# A minibinder for a DUF4913 domain-containing protein

The target was a DUF4913 domain-containing protein, with this sequence: MDPSLTGEEYEAVQAAVGEVTRRRVDGTGRTLNSLLHAWAGLVAEVEVGYGWCAAEFSHDRWCRTTLGQVWPLLPARVREMRQPMLDALDDRFRAATVAWPEQELRVAPWWTLRIPRRLAPESEEGVSDHGWPWGWDMMPFPRPDEVEIVDQACEPGV

The starting binder was: RKEKSNMLKEISKIAPKIIEIKSEKFGESPAELFLEFLDTIPQTPQSDFLDLKEKYKKELAELEQ

Backbone model:
Amino acid sequence: MDPSLTGEEYEAVQAAVGEVTRRRVDGTGRTLNSLLHAWAGLVAEVEVGYGWCAAEFSHDRWCRTTLGQVWPLLPARVREMRQPMLDALDDRFRAATVAWPEQELRVAPWWTLRIPRRLAPESEEGVSDHGWPWGWDMMPFPRPDEVEIVDQACEPGV
Amino acid sequence: RKEKSNMLKEISKIAPKIIEIKSEKFGESPAELFLEFLDTIPQTPQSDFLDLKEKYKKELAELEQ
């Protein structure tokens, strides 16, 4: 429980999260804090080197899409208190990723049209004709110069 | 996490083949088809990934005929 929230605020936050998540039962994310924690975890993973396939990257962003749906439903004071954290995480994510070429192909939340700058595939199954590692070879454009393939043995921040 | 990743790896082997055939035979946009695929994944509970894989396998088989 966040000791800076009133009981009314706490209940309103839980109601907002419950409203957004009532149709999904497949994981964590039942509280605002758990959604923020999940987003922070993905951001940190992408900064180090994302080791999973494109479909899994799409699935992992569920927490940010959920946050986007919850955010306008929060009590104003709660939203204002948490906005700096969300903004900081979003800035880190944007810095650790690049935009899709030709982003105008679809109207979608900005975080759905991103590619990790550092891809750390689990095995070396080679690269596609367009330079993608396995699990990313379905991308409909060549691997951008800004996206590098890194070794999973690399330590974070080194 | 490993079971989820293995399931999504299997699905990711099938989807590009479907996209390629639809693009070549029907003139559909590969980028739009890929976005549709990526939009489907977050909306699919992990418990339904097997069903999704079988759906794509059936679709691929139909397209190859």

None of these binders was made or assayed, so every structure and every effect on binding is a prediction.

## Beside the target's M138 and R106

We begin in the binder's first helix with P16S, which increased predicted affinity. The proline had rested against the target's M138, and the serine did the same. Elsewhere, binder Q46 gained a backbone hydrogen bond to target D26, while binder K13 left target W134.

So why the gain? The local contact doesn't tell us. Proline lacks the amide hydrogen that a helix uses for hydrogen bonding, so replacing it may have let the helix settle more comfortably. P16S became the incumbent, the design that new changes were built on and compared with.

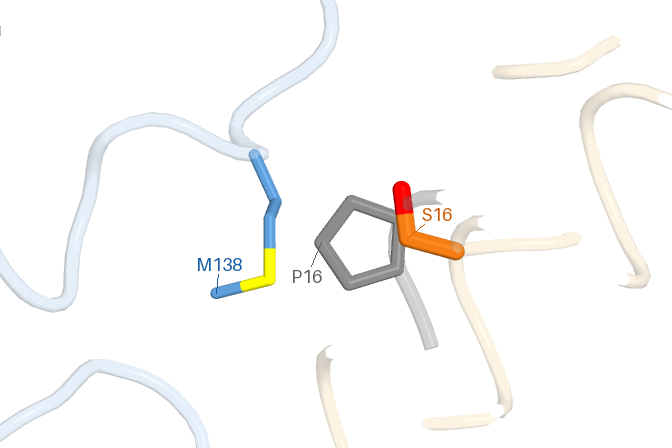
P16S beside the target's M138, with the old side chain in gray, the new one in orange and target residues in blue. These views use one predicted model apiece and draw its polar contacts as dashes; a bond that most other predictions lack is treated as absent in the text.

In the second helix, L35N left predicted binding about the same. Leucine had lain against the target's W100 and R106, whereas asparagine kept only R106. Binder S16 also slipped away from target M138. Trading a hydrophobic contact with tryptophan for a neutral polar group apparently cost little here, but it bought nothing either, and the incumbent stayed.

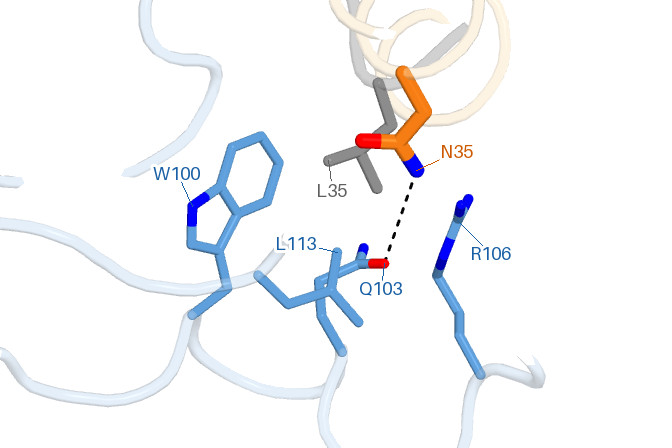
L35N among the target's W100, Q103, R106 and L113.

## Around the target's A55, E56 and H59

Near the binder's N-terminus, K4N weakened predicted binding. The lysine had been busy: it ran alongside the target's E56 and H59, hydrogen-bonded to H59 and formed a salt bridge with D60. Asparagine, shorter and uncharged, only grazed E56.

The effects reached further along the binder. Its Q43 gained a hydrogen bond to the backbone of target S58, and its P45 met target R30 and W62, while its L38 and P42 lost their packing against S58. A positive charge suits this acidic patch, but with so much rearranged we can't assign the decline to the salt bridge alone. The lysine was kept.

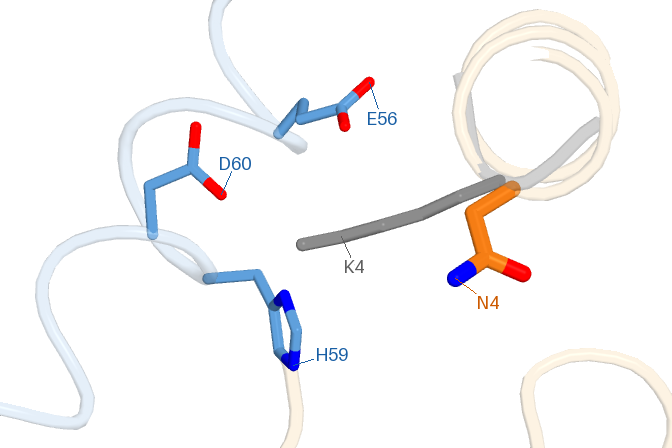
K4N next to the target's E56, H59 and D60.

One helical turn along, L8A was expected to hurt a great deal. Leucine had covered the target's A55 and E56, and with alanine the complex could no longer be modelled reliably, so there were no new contacts to read. The likely explanation is that a methyl group was too small to fill the space above A55. The change was dropped.

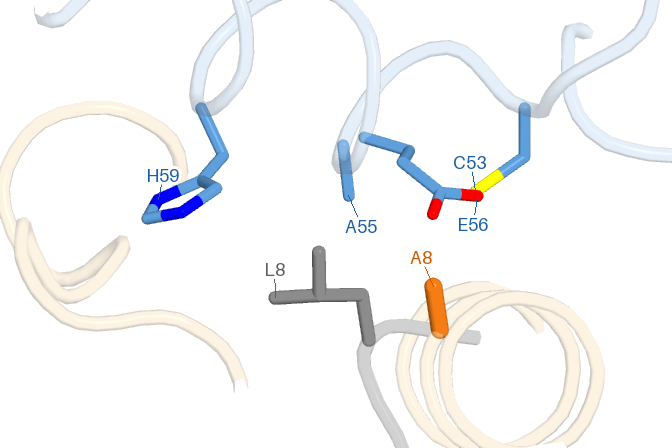
L8A with the target's C53, A55, E56 and H59.

Predicted affinity also fell sharply with F37S, in the second helix. The phenylalanine had sat against that same target A55, and the serine variant had no trustworthy placement on the target. An alanine side chain offers no hydrogen-bonding partner, so exchanging a large nonpolar ring for a small hydroxyl-bearing group probably left a poorly filled gap. The ring may have supported the binder's own fold as well. F37 stayed.

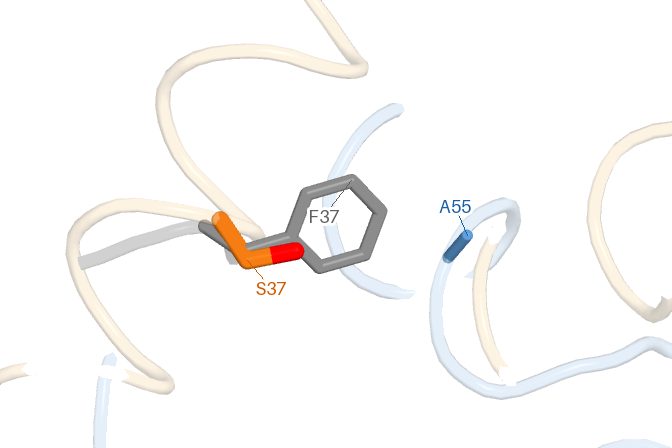
F37S opposite the target's A55.

Back at binder position 4, K4S made essentially no difference to predicted binding. Like asparagine, serine gave up the lysine's interactions with target H59 and D60 and only brushed E56. This time binder I41 moved from target A55 to S58, binder P42 gained a backbone hydrogen bond to target H59, and binder Q43 bonded to the backbone of S58. Binder L38 lost both its hydrogen bond and its packing there.

Notice what this does to the simple story: the lysine's salt bridge was not indispensable. The new contacts may have compensated, although they don't clearly explain why serine fared better than asparagine. The incumbent remained P16S.

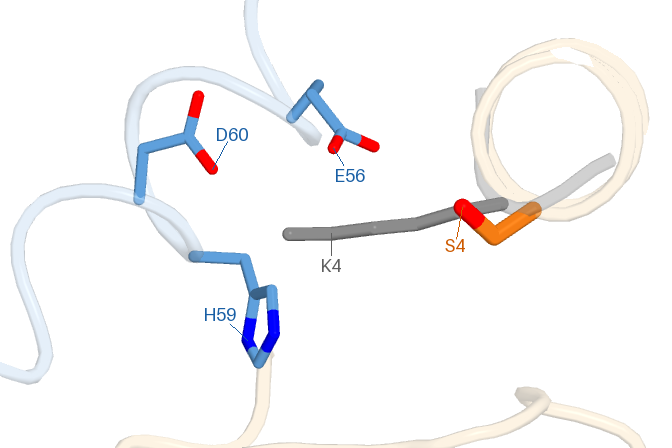
K4S next to the target's E56, H59 and D60.

## The second helix and the target's W62, W100 and M138

Toward the end of the binder's second helix, P42S produced a large increase in predicted affinity. Proline had pressed against the target's S58, while serine made only glancing contact with S58, H59 and W62. A salt bridge between binder D39 and target R106 also disappeared.

The contacts, then, do not account for the improvement. One possibility is that proline's rigid ring had held this end of the helix in an awkward shape, and removing it let the neighboring residues sit better. The change was carried forward, making P16S+P42S the incumbent.

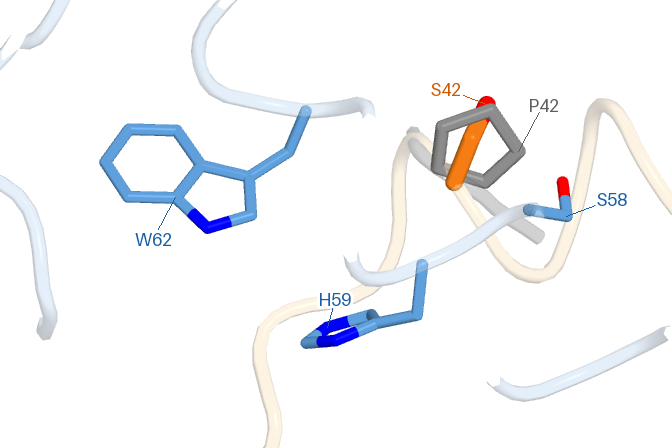
P42S facing the target's S58, H59 and W62.

With S16L, in the first helix, predicted binding was weaker. Both serine and leucine touched the target's M138. Leucine beside methionine sounds like a natural hydrophobic pairing, but it found no additional partner. Since serine had also outperformed proline, this site may prefer something small and unconstrained, though the contacts leave that open. Serine was retained.

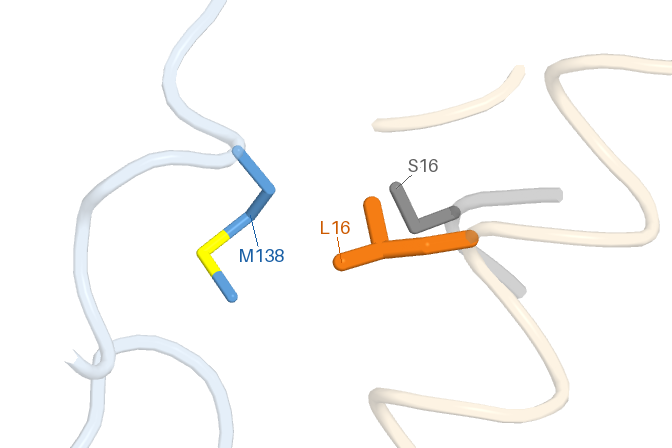
S16L beside the target's M138.

The conservative-looking change L38V decreased predicted affinity. Valine preserved the backbone hydrogen bond and the packing with target S58, but it lost the leucine's contact with target W100. It is shorter by a carbon and branches right next to the backbone, which also makes it less comfortable in a helix. Either feature could have mattered, and L38 stayed in place.

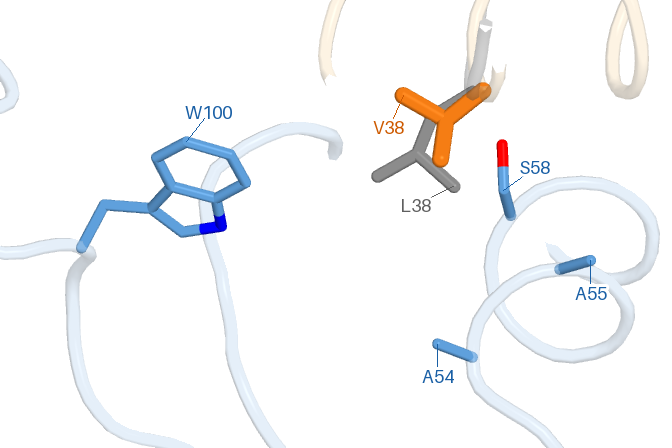
L38V among the target's A54, A55, S58 and W100.

At binder position 35, L35E was expected to hurt. Glutamate kept the leucine's contacts with target W100 and R106, reached target L113, and formed a salt bridge with R106. But binder E32 lost its own salt bridge to that arginine, so the ion pair had simply changed hands.

Because neutral asparagine had been tolerated here, polarity alone is an unlikely culprit. More plausibly, a full negative charge was unwelcome so close to W100 and L113. The variant was set aside.

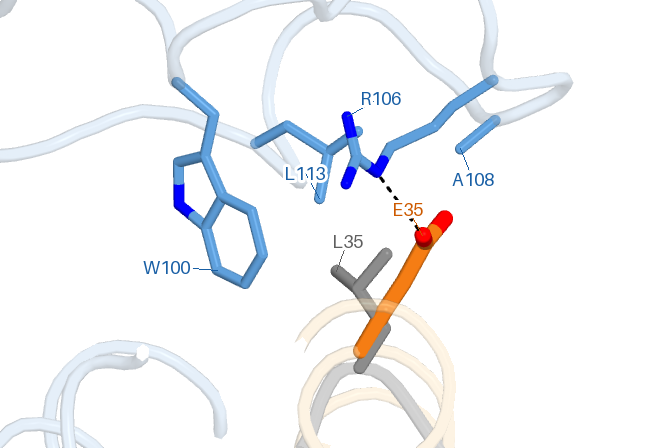
L35E with the target's W100, R106, A108 and L113.

Predicted binding weakened with S42D as well. Where serine had only skimmed the target, aspartate made a backbone hydrogen bond to target R24 and a hydrogen bond to target T65. Why didn't those pay? A carboxylate gives up favorable interactions with water when it enters an interface, and near the target's W62 the new bonds may not have covered that cost. The incumbent kept its serine.

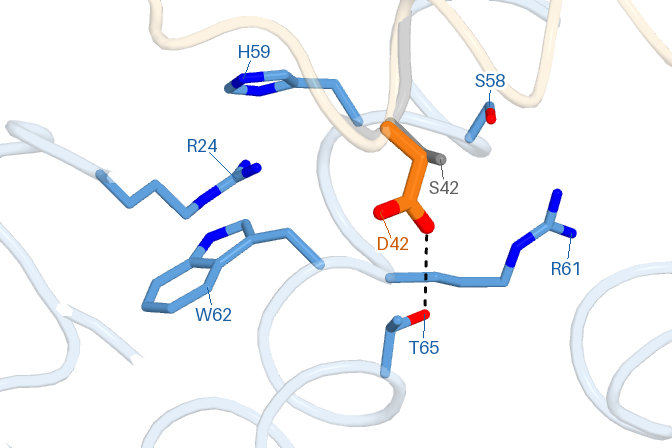
S42D near the target's R24, S58, H59, R61, W62 and T65.

L35V had no appreciable effect on predicted affinity. Valine touched the target's W100 and R106, as leucine had, and the salt bridge to R106 passed from binder E32 to binder D39. This fitted the idea that position 35 was relaxed about size and shape among the uncharged residues tried. With nothing gained, leucine remained.

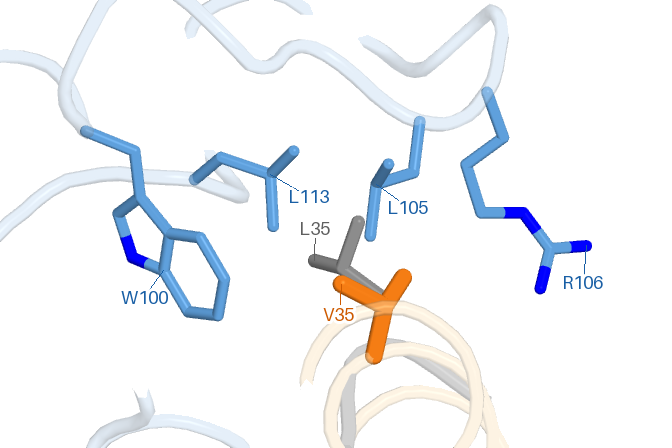
L35V with the target's W100, L105, R106 and L113.

## The target loops at W52 and P140

In the first helix, S5R lowered predicted affinity. Serine had sat against the target's W52, and arginine kept that contact while adding a salt bridge to target E122. Nothing in those contacts explains a loss. Holding a long, flexible side chain in place has a price, however, and a salt bridge exposed to water often returns little. The change was not adopted.

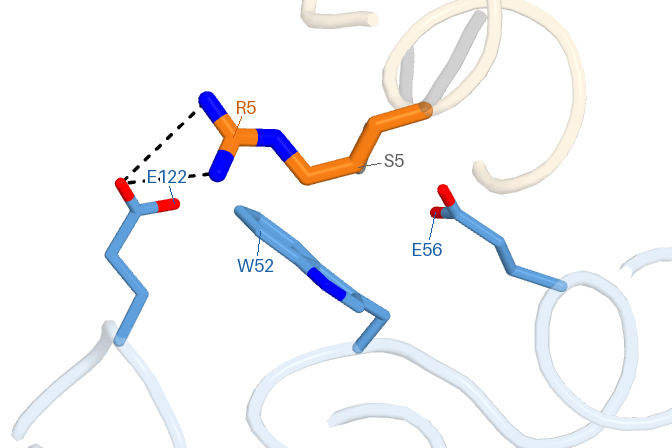
S5R near the target's W52, E56 and E122.

For F34D, in the second helix, the prediction was again weaker binding. The phenylalanine had nestled among the target's W100, M138, M139 and P140. Aspartate held on to M138 and P140 but lost W100 and M139, and binder L38 picked up a contact with M138. This patch is nonpolar, so a small charged group probably both underfilled it and was poorly solvated there. F34 was kept.

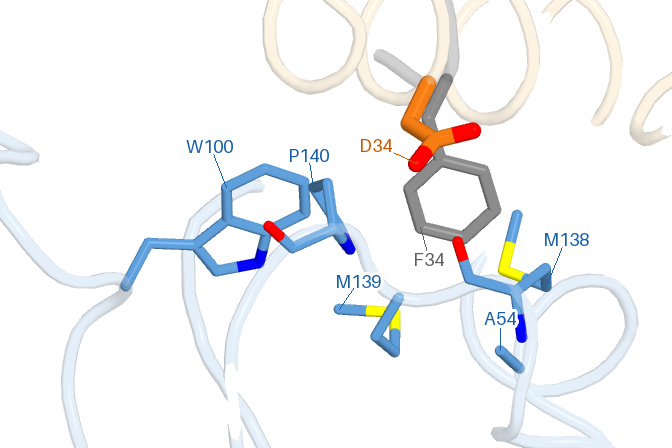
F34D among the target's A54, W100, M138, M139 and P140.

The change K4P was expected to hurt. Proline lost the lysine's contacts with target E56, H59 and D60 and lay against target W52 instead, as did binder K2. Since serine had been tolerated without the lysine's bonds, their loss is unlikely to be the whole explanation. Proline may have redirected the start of the helix into a less favorable position. The incumbent was unchanged.

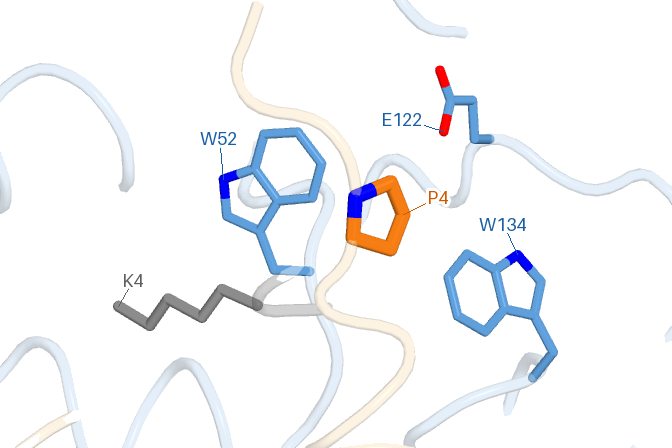
K4P, with the old binder laid onto the new pose, near the target's W52, E122 and W134.

## The target helix from A55 to T65

With L8R, predicted affinity decreased. Leucine had covered the target's A55 and E56. Arginine left A55, lay along E56 and H59, and formed a salt bridge with E56. Binder S5 gained packing against E56, but binder K4 lost its contacts with E56 and H59, including the hydrogen bond.

The arginine seems to have displaced a useful neighbor while leaving its own nonpolar site uncovered. Together with the alanine variant, this suggested that position 8 needed both bulk and hydrophobicity, and L8 stayed.

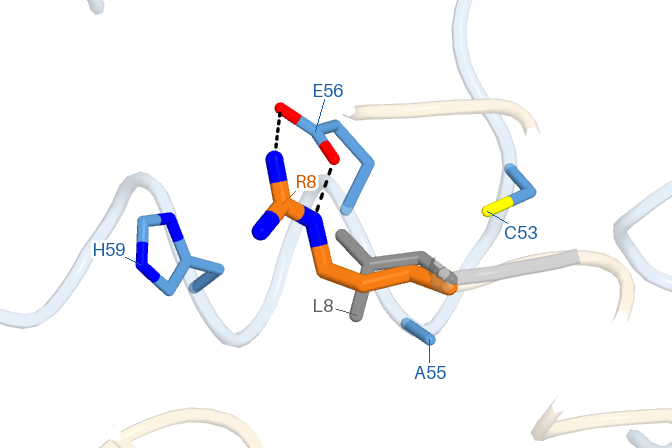
L8R with the target's C53, A55, E56 and H59.

In the second helix, I41K made predicted binding much weaker. Isoleucine had fitted against the target's A55 and H59, and with lysine no dependable bound arrangement emerged. Presumably a charged amine was a poor substitute in a snug, largely nonpolar spot. As with L8 and F37, altering a residue that covered A55 was costly, and the change was rejected.

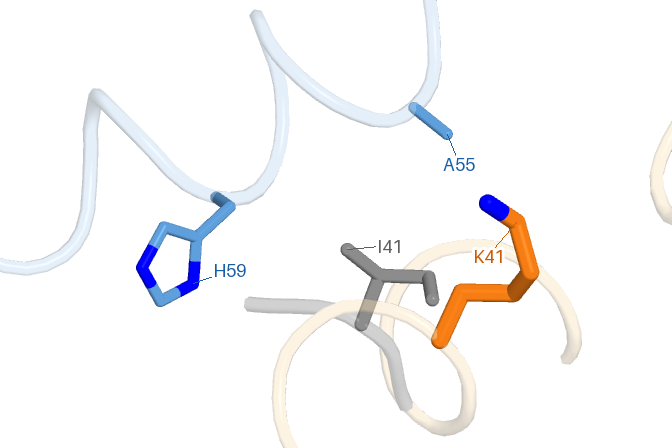
I41K facing the target's A55 and H59.

Next door, S42L strengthened predicted binding. Serine had only skimmed the target's S58, H59 and W62, whereas leucine settled against W62 and T65 and made a backbone hydrogen bond to target R24. At the binder's N-terminus, R1 gained packing against target E56.

Compare this with aspartate, which also made the backbone bond to R24 and yet lowered predicted affinity. The difference probably lay in the side chain, with leucine offering a nonpolar surface to the tryptophan ring and the threonine. This variant became the incumbent.

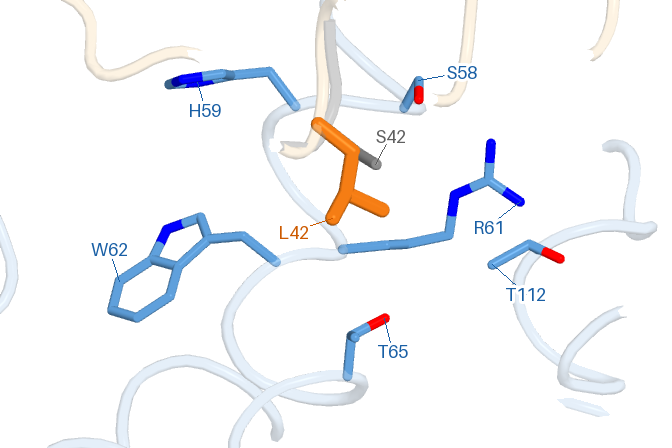
S42L near the target's S58, H59, R61, W62, T65 and T112.

## What the target wants from a binder

The best design overall was P16S+P42L relative to the start, with much stronger predicted binding and a confidently modelled interface.

Its sequence was: RKEKSNMLKEISKIASKIIEIKSEKFGESPAELFLEFLDTILQTPQSDFLDLKEKYKKELAELEQ

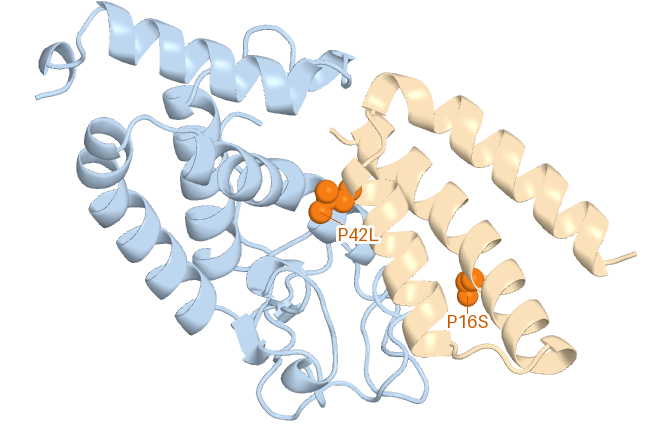
The whole final complex, with the target in pale blue, the binder in pale orange and the side chains that differ from the start as orange spheres.

The predictions favored a hydrophobic center, with binder L8, F37 and I41 covering the target's A55. Every small or charged replacement tried at those positions was expected to hurt. They also favored the aromatic F34 against the target's W100 and its M138 to P140 stretch, and leucine over valine at binder position 38, beside target S58.

At binder positions 16 and 42, the predictions favored replacing proline, but with different things: a small serine beside target M138, and a hydrophobic leucine against target W62 and T65. The margins allowed more freedom. Binder position 35 accepted leucine, valine or asparagine, and position 4 accepted lysine or serine, though not asparagine or proline. Binder R1 formed salt bridges with the target's acidic E45, E56 and D60, but its importance was never tested.

What the predictions discouraged was adding charge merely because a partner was within reach. Arginine at binder position 5 or 8, glutamate at 35 and aspartate at 42 each made a new salt bridge or hydrogen bond, and each weakened predicted binding.